Tuning a nanobody against a STAS-like protein

The starting design was a 113-residue nanobody, modelled against a STAS-like domain-containing protein from Deinococcus. It sat with all three of its binding loops, the CDRs, on a largely hydrophobic patch formed by target loops and neighbouring helices. Every structure and outcome here was computed, with each verdict coming from a prediction model's score for the interface and none from an experiment.

Target sequence: MMMSKVYSKMDFFTLKIAEFLGTEICISQSDGEKVFKEIYSRFQRNERVNLSFANVKFLISAFLNPSLGMLYKYYTPEYLNENLKLSEIAPSQMAMVKEVLRNAKEYYNDQQKAMRDLEDAEESI

Starting nanobody: DVQLQASGGGSVQAGGSLRLSCVASQNILSIEVMGWYRQVPGSQRERVALIQEADVYYAGSVEGRFTISRDNAKNSIYLQMNNLKPEDSAVYYCRAYNDGSYWGQGTQVTVSS

Predicted structure:
């Protein structure tokens, strides 16, 4: 029997993907977006999130990109390392989760670098 | 993009069997999830079965009667349908998931009592 979580200033709120979505099948981009919006909303309220993969049976990159990958658009890797935990990822799913996070981190870092390069060019003119 | 070609539909009597096949245009090892959906006129497509590596899912209405499998050498997935019932009559579609999702053309299954 799972106990309900009570928020505290320094505790992580556990968001259980399968319970939150009502499904163990995480193969929808729109469901990925729902997870992102919930995490984003909690970060905006200065809450920390533990995203639990318990009971997730099917998982694809098209779900993970809009749920977790998108977080790197709005938050630095340092912020996410301090405020987001991922837990209960099945061994068979670990490689995909790591690859999505690595790719998203690199993608949005490249966009941030490109914006700095454009900004520097405008200053030199 | 993934192109999918489904086949194997037909007419059978209740209690009979059919095997559906779906051939993918690209190596199915690069496709993260594949599966079968079905649709009766006037309804939304319903999920019948999924396969991801060794993991399988079945709708409750078909569990124990249908078996999804894959053959990587033939770039294909299959749906073995046993003990067919009239309520299994539908257009069956295969679907592939990776960065997006792709549908095959439907194949009609008709089960008469």
């Amino acid at each position: 029997m799972m106990m309900s979580k009570v928020y505290s200033k320094m505790d992580f709120f556990t968001l259980k993907i399968a319970e939150f979505l009502g499904t163990e099948i995480c193969i929808s981009q729109s469901d990925g977006e729902k997870v992102f919006k919930e995490i984003y909303s909690r970060f905006q309220r200065n809450e920390r999130v533990n995203l639990s993969f318990a009971n997730v049976k099917f998982l694809i990159s098209a779900f993970l990109n809009p749920s977790l990958g998108m977080l790197y658009k709005y938050y630095t890797p340092e912020y996410l390392n301090e405020n987001l935990k991922l837990s209960e990822i099945a061994p068979s799913q670990m490689a995909m989760v790591k690859e999505v996070l690595r790719n998203a981190k690199e993608y949005y870092n490249d966009q941030q670098k490109a914006m700095r390069d454009l900004e520097d060019a405008e200053e030199s003119i | 993009d993934v192109q999918l070609q489904a086949s194997g539909g037909g007419s059978v009597q209740a209690g009979g069997s059919l095997r559906l096949s779906c051939v993918a245009s690209q190596n199915i090892l690069s496709i993260e999830v594949m599966g079968w959906y079905r649709q009766v006129p006037g309804s939304q497509r319903e999920r019948v079965a999924l396969i991801q590596e060794a993991d399988v899912y079945y709708a409750g209405s078909v569990e124990g009667r249908f078996t999804i499998s894959r053959d990587n050498a033939k770039n294909s997935i299959y749906l073995q349908m046993n003990n067919l019932k009239p309520e299994d009559s539908a257009v069956y579609y295969c679907r592939a998931y990776n960065d997006g999702s792709y549908w095959g053309q439907g194949t009609q299954v008709t089960v008469s009592s």

With each chain numbered sequentially, not by an antibody scheme, the patch centred on target I25, I27, F58 and I60. Binder V33, R47, L50, Y57 and Y97 covered it between them. Binder E32 hydrogen-bonded to target S61, while binder Q52 lay against target F58 and hydrogen-bonded to the backbone of target L59. Each step was made on the best design so far, the working design, and compared with it.

The first step paired Q52W with Y97M, and predicted binding was far weaker. Q52 had supplied its backbone hydrogen bond, and Y97 in CDR3 had rested on target I27 and I60. With both replaced, the nanobody could no longer be placed reliably, and the blame could not be divided between the substitutions.

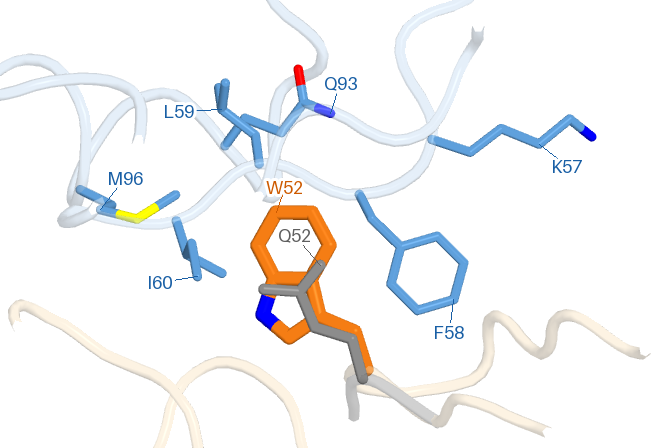
Binder Q52W, with the old side chain in gray, the new one in orange, and target K57, F58, L59, I60, Q93 and M96 in blue. The close-ups each come from a single predicted structure, whose polar contacts are dashed; the discussion ignores those that don't recur across predictions.

D55H, in CDR2, was disfavored by the calculation. The aspartate had grazed target K57 and F58, whereas histidine grazed only F58. Losing a negative charge near the lysine may have cost something, though such faint contacts are thin evidence.

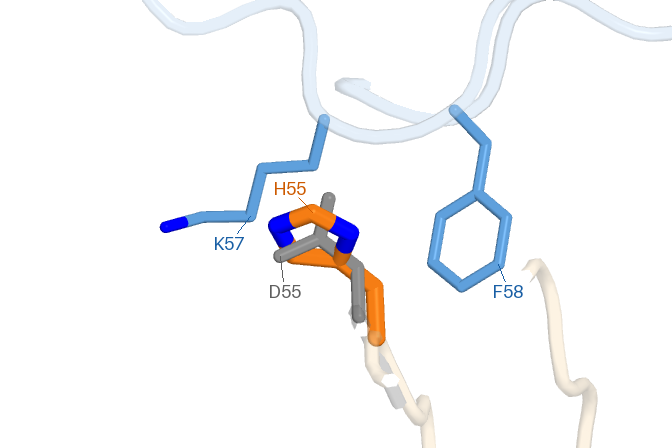
Binder D55H beside target K57 and F58.

Next door, V56F was inferior by the score. Valine had only brushed target F58, and the larger phenylalanine did no more. The ring gained no real packing, and the contacts did not explain the decline.

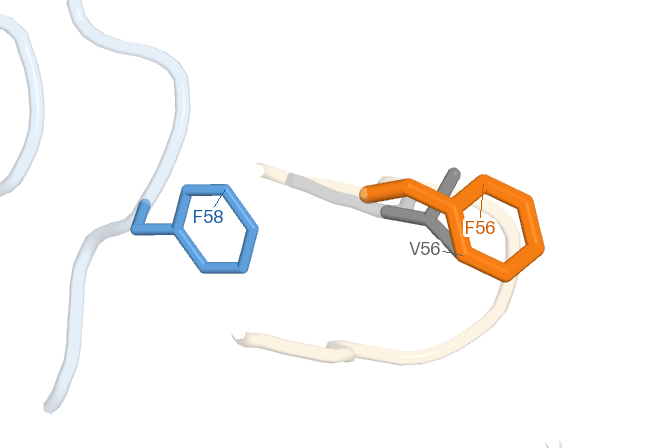
Binder V56F with target F58.

With L50T, the modelled interface deteriorated sharply. This CDR2 leucine had bridged target I25, I27 and F58, and the variant had no dependable binding pose. Threonine is shorter and polar, so it probably left that greasy cluster poorly covered.

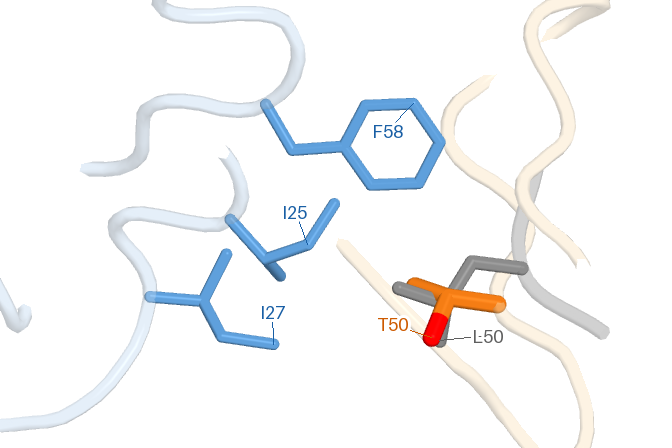
Binder L50T among target I25, I27 and F58.

D55F lowered predicted affinity greatly. Where aspartate had lightly touched target K57 and F58, phenylalanine left the whole placement uncertain. A bulky nonpolar ring may suit this spot beside a lysine poorly, even with an aromatic partner nearby.

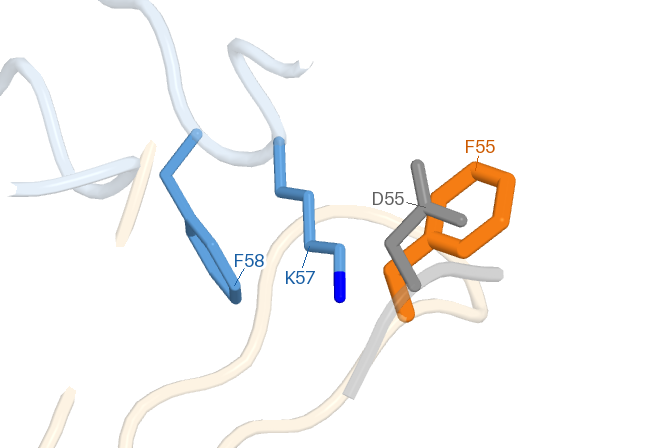
Binder D55F next to target K57 and F58.

E53D was favored by the calculation and entered the working design. The substitution kept the negative charge and shortened this CDR2 side chain by one carbon. Neither residue touched the target consistently, so the contacts offered no explanation, although an effect on the loop's shape is possible.

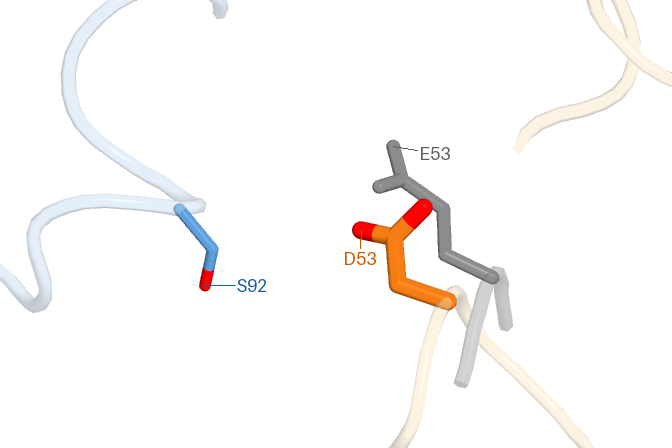
Binder E53D, shown with target S92.

Y97L made predicted binding stronger and was also kept. Leucine lay against target I27 and I60, just as tyrosine had. Those isoleucines offer no side-chain partner for a hydroxyl, and a smaller aliphatic residue may have fitted them more comfortably.

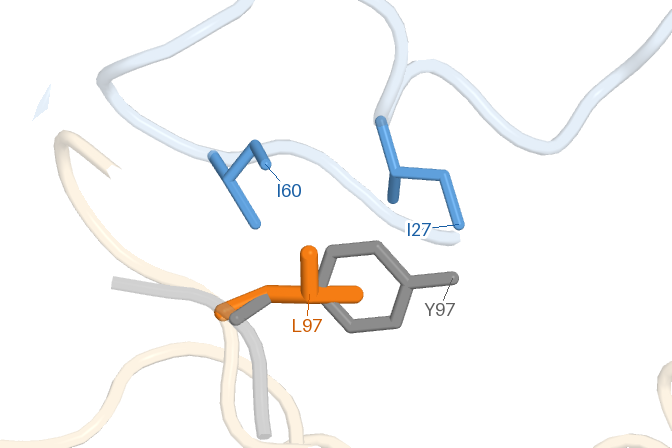
Binder Y97L with target I27 and I60.

The next step combined D55H with G100R, and the modelled interface improved, so both were carried forward. By now D55 rested against target F58, and histidine extended that packing to target K57. Position 100, in CDR3, only skimmed target A62 before and after. Elsewhere, binder V33 lost its contact with target F58, and binder R47 its contact with target I25.

Histidine's wider contact is a tempting explanation, but D55H alone had been disfavored in the starting design, and G100R was never tried alone. The gain belongs to the pair, in a design already carrying D53 and L97.

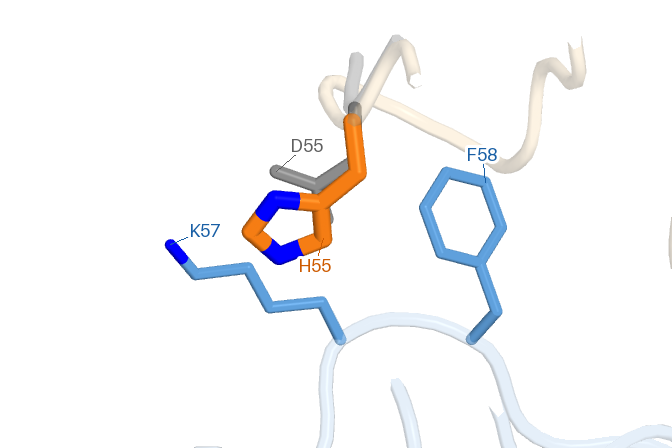
The binder's D55H substitution with target K57 and F58.

Y57D left predicted affinity essentially unchanged, and the working design kept its tyrosine. Aspartate at this CDR2 position still met target I25 and F58, while binder R47 picked up target I25 and binder L50 picked up target I27. Those additions may have offset the loss of the ring.

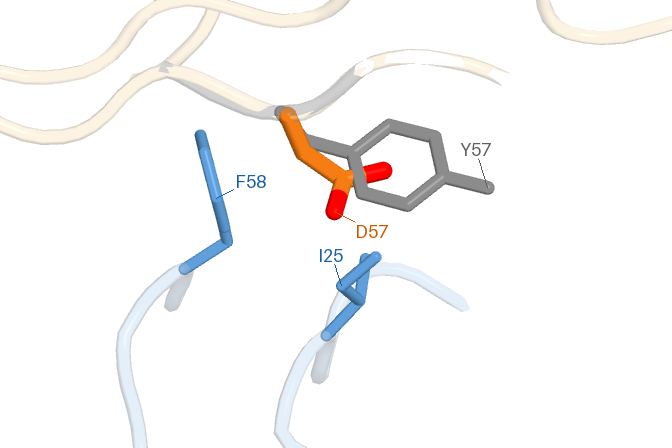
Binder Y57D beside target I25 and F58.

Predicted binding was weaker with N98H. Both asparagine and histidine formed a hydrogen bond from the CDR3 backbone to the backbone of target A62, and binder V33 regained target F58. A main-chain bond can survive a change of side chain, but nothing in these contacts accounted for the drop.

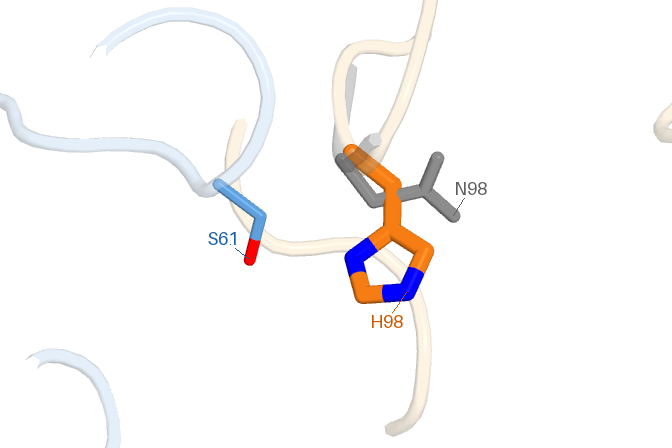
Binder N98H, shown with target S61.

Q52F was strongly disfavored by the calculation. Glutamine had both leaned on target F58 and hydrogen-bonded to the backbone of target L59, and with phenylalanine no trustworthy pose emerged. The ring has no polar group to replace the amide, which suggests that the bond, or glutamine's slender shape, mattered.

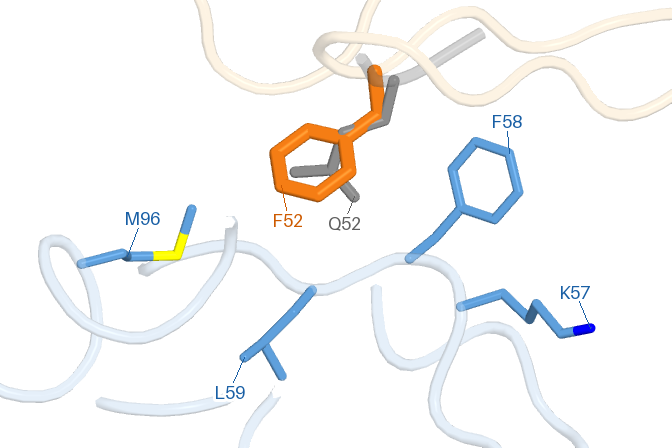
Binder Q52F among target K57, F58, L59 and M96.

V33F, in CDR1, was far inferior by the score. Valine had sat against target I60, and the variant could not be docked with confidence. The likeliest reading is that the space suited a small hydrophobic residue and had no room for a ring.

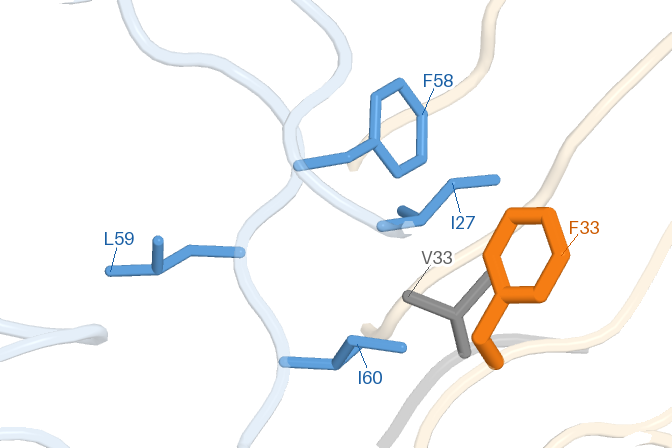
Binder V33F with target I27, F58, L59 and I60.

Predicted affinity decreased with Y57I. Isoleucine kept tyrosine's contacts with target I25 and F58, but binder L50 lost touch with target I25. Since aspartate had been tolerated here, hydrophobicity did not explain the pattern, and the effect on nearby L50 may have counted for more.

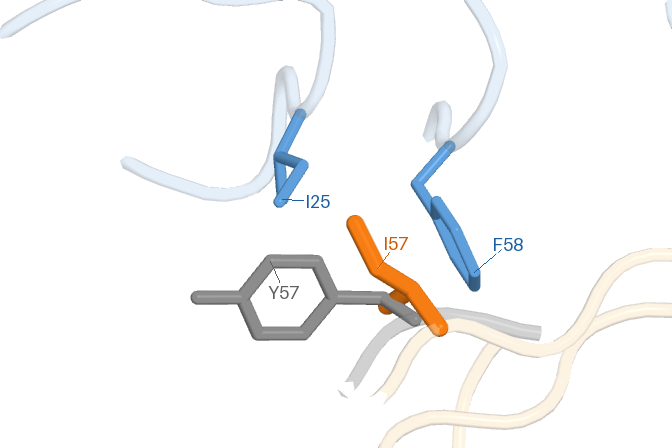
Binder Y57I next to target I25 and F58.

I51M and L97I came together, and the modelled interface deteriorated markedly. Locally little changed: position 51 still only brushed target F58, and position 97 still met target I27 and I60. Further away, binder R47 gained target I25, but binder E32 lost its packing on target S61 and M96, and binder N98 lost its backbone bond to target A62. Either substitution, or both, may have shifted how the loops sat.

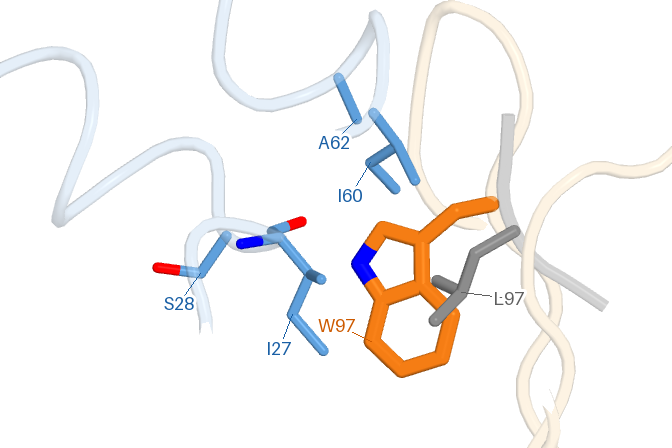
Binder L97W with target I27, S28, I60 and A62.



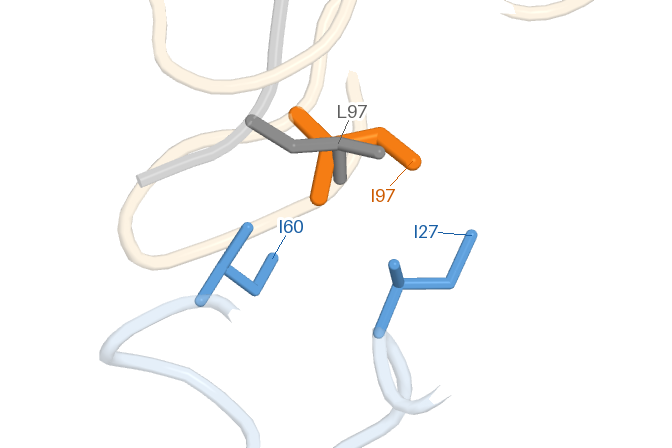
Binder L97I with target I27 and I60.

Just before that pair, Q52I and L97W had been tried together on the same working design, and predicted binding was much weaker. Q52 had held target F58 and L59, and L97 had covered target I27 and I60, but the variant found no reliable placement. The missing amide and the bulk of tryptophan were both plausible causes, which this step could not separate.

Q52Y with H55Q brought a large fall in predicted affinity. The old residues had together engaged target K57, F58 and the L59 backbone, and the new pair left the pose unresolved. Tyrosine's hydroxyl probably could not stand in for glutamine's amide, although the loss of histidine may also have contributed.

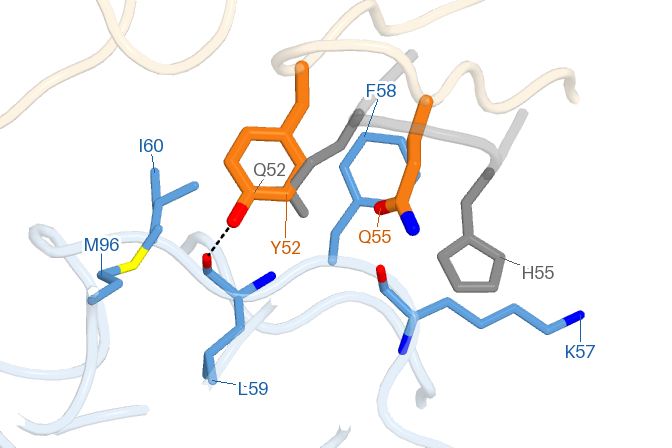
Binder Q52Y and H55Q among target K57, F58, L59, I60 and M96.

Q52I on its own was heavily disfavored by the calculation. Glutamine's contacts with target F58 and L59 gave way to an uncertain pose, so this substitution was damaging even without L97W. Isoleucine is no bulky ring, which points to the lost hydrogen bond more than to crowding alone.

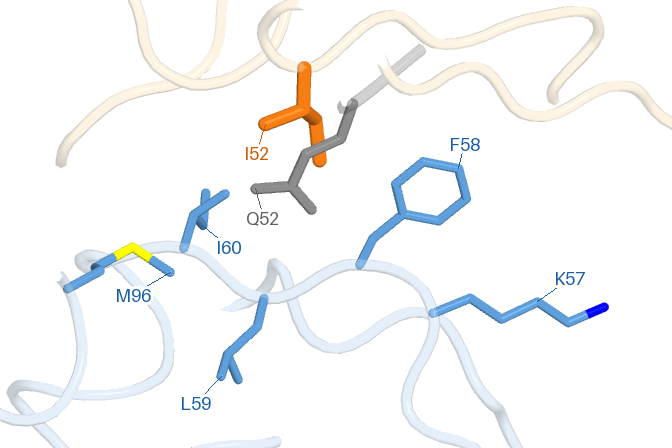
Binder Q52I with target K57, F58, L59, I60 and M96.

The best design overall carried E53D, D55H, Y97L and G100R. It was far superior to the start by the score, and its interface was predicted with confidence.

Final nanobody: DVQLQASGGGSVQAGGSLRLSCVASQNILSIEVMGWYRQVPGSQRERVALIQDAHVYYAGSVEGRFTISRDNAKNSIYLQMNNLKPEDSAVYYCRALNDRSYWGQGTQVTVSS

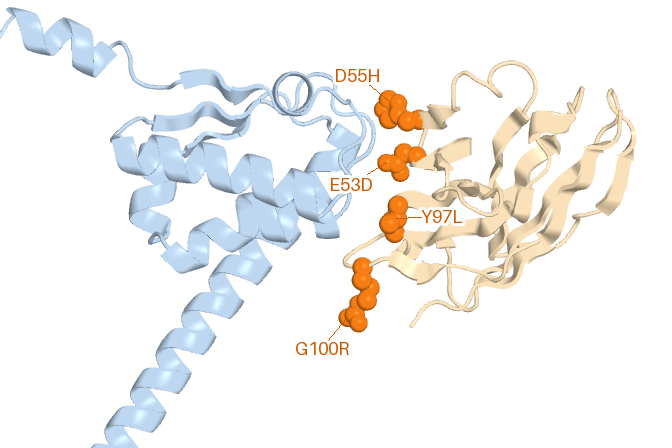
The final complex, with the target in pale blue, the binder in pale orange and the side chains that differ from the start as orange spheres.

For this target, the predictions favor modestly sized hydrophobic side chains over the central patch: binder L50 on target I25 and F58, binder V33 on target I60, and binder L97 on target I27 and I60. Around them lie hydrogen bonds from binder E32 to target S61, from the binder N98 backbone to target A62, and from binder Q52 to the backbone of target L59. Every variant that replaced that glutamine fared far worse in the calculation.

At the margins, the predictions favor binder D53, and H55 together with R100, while position 57 accepts tyrosine or aspartate better than isoleucine. They argue against a short polar residue at binder position 50 and against phenylalanine at 33, 52, 55 or 56. Although the patch is hydrophobic, the modelled interface rewards close fit and preserved hydrogen bonds over added bulk.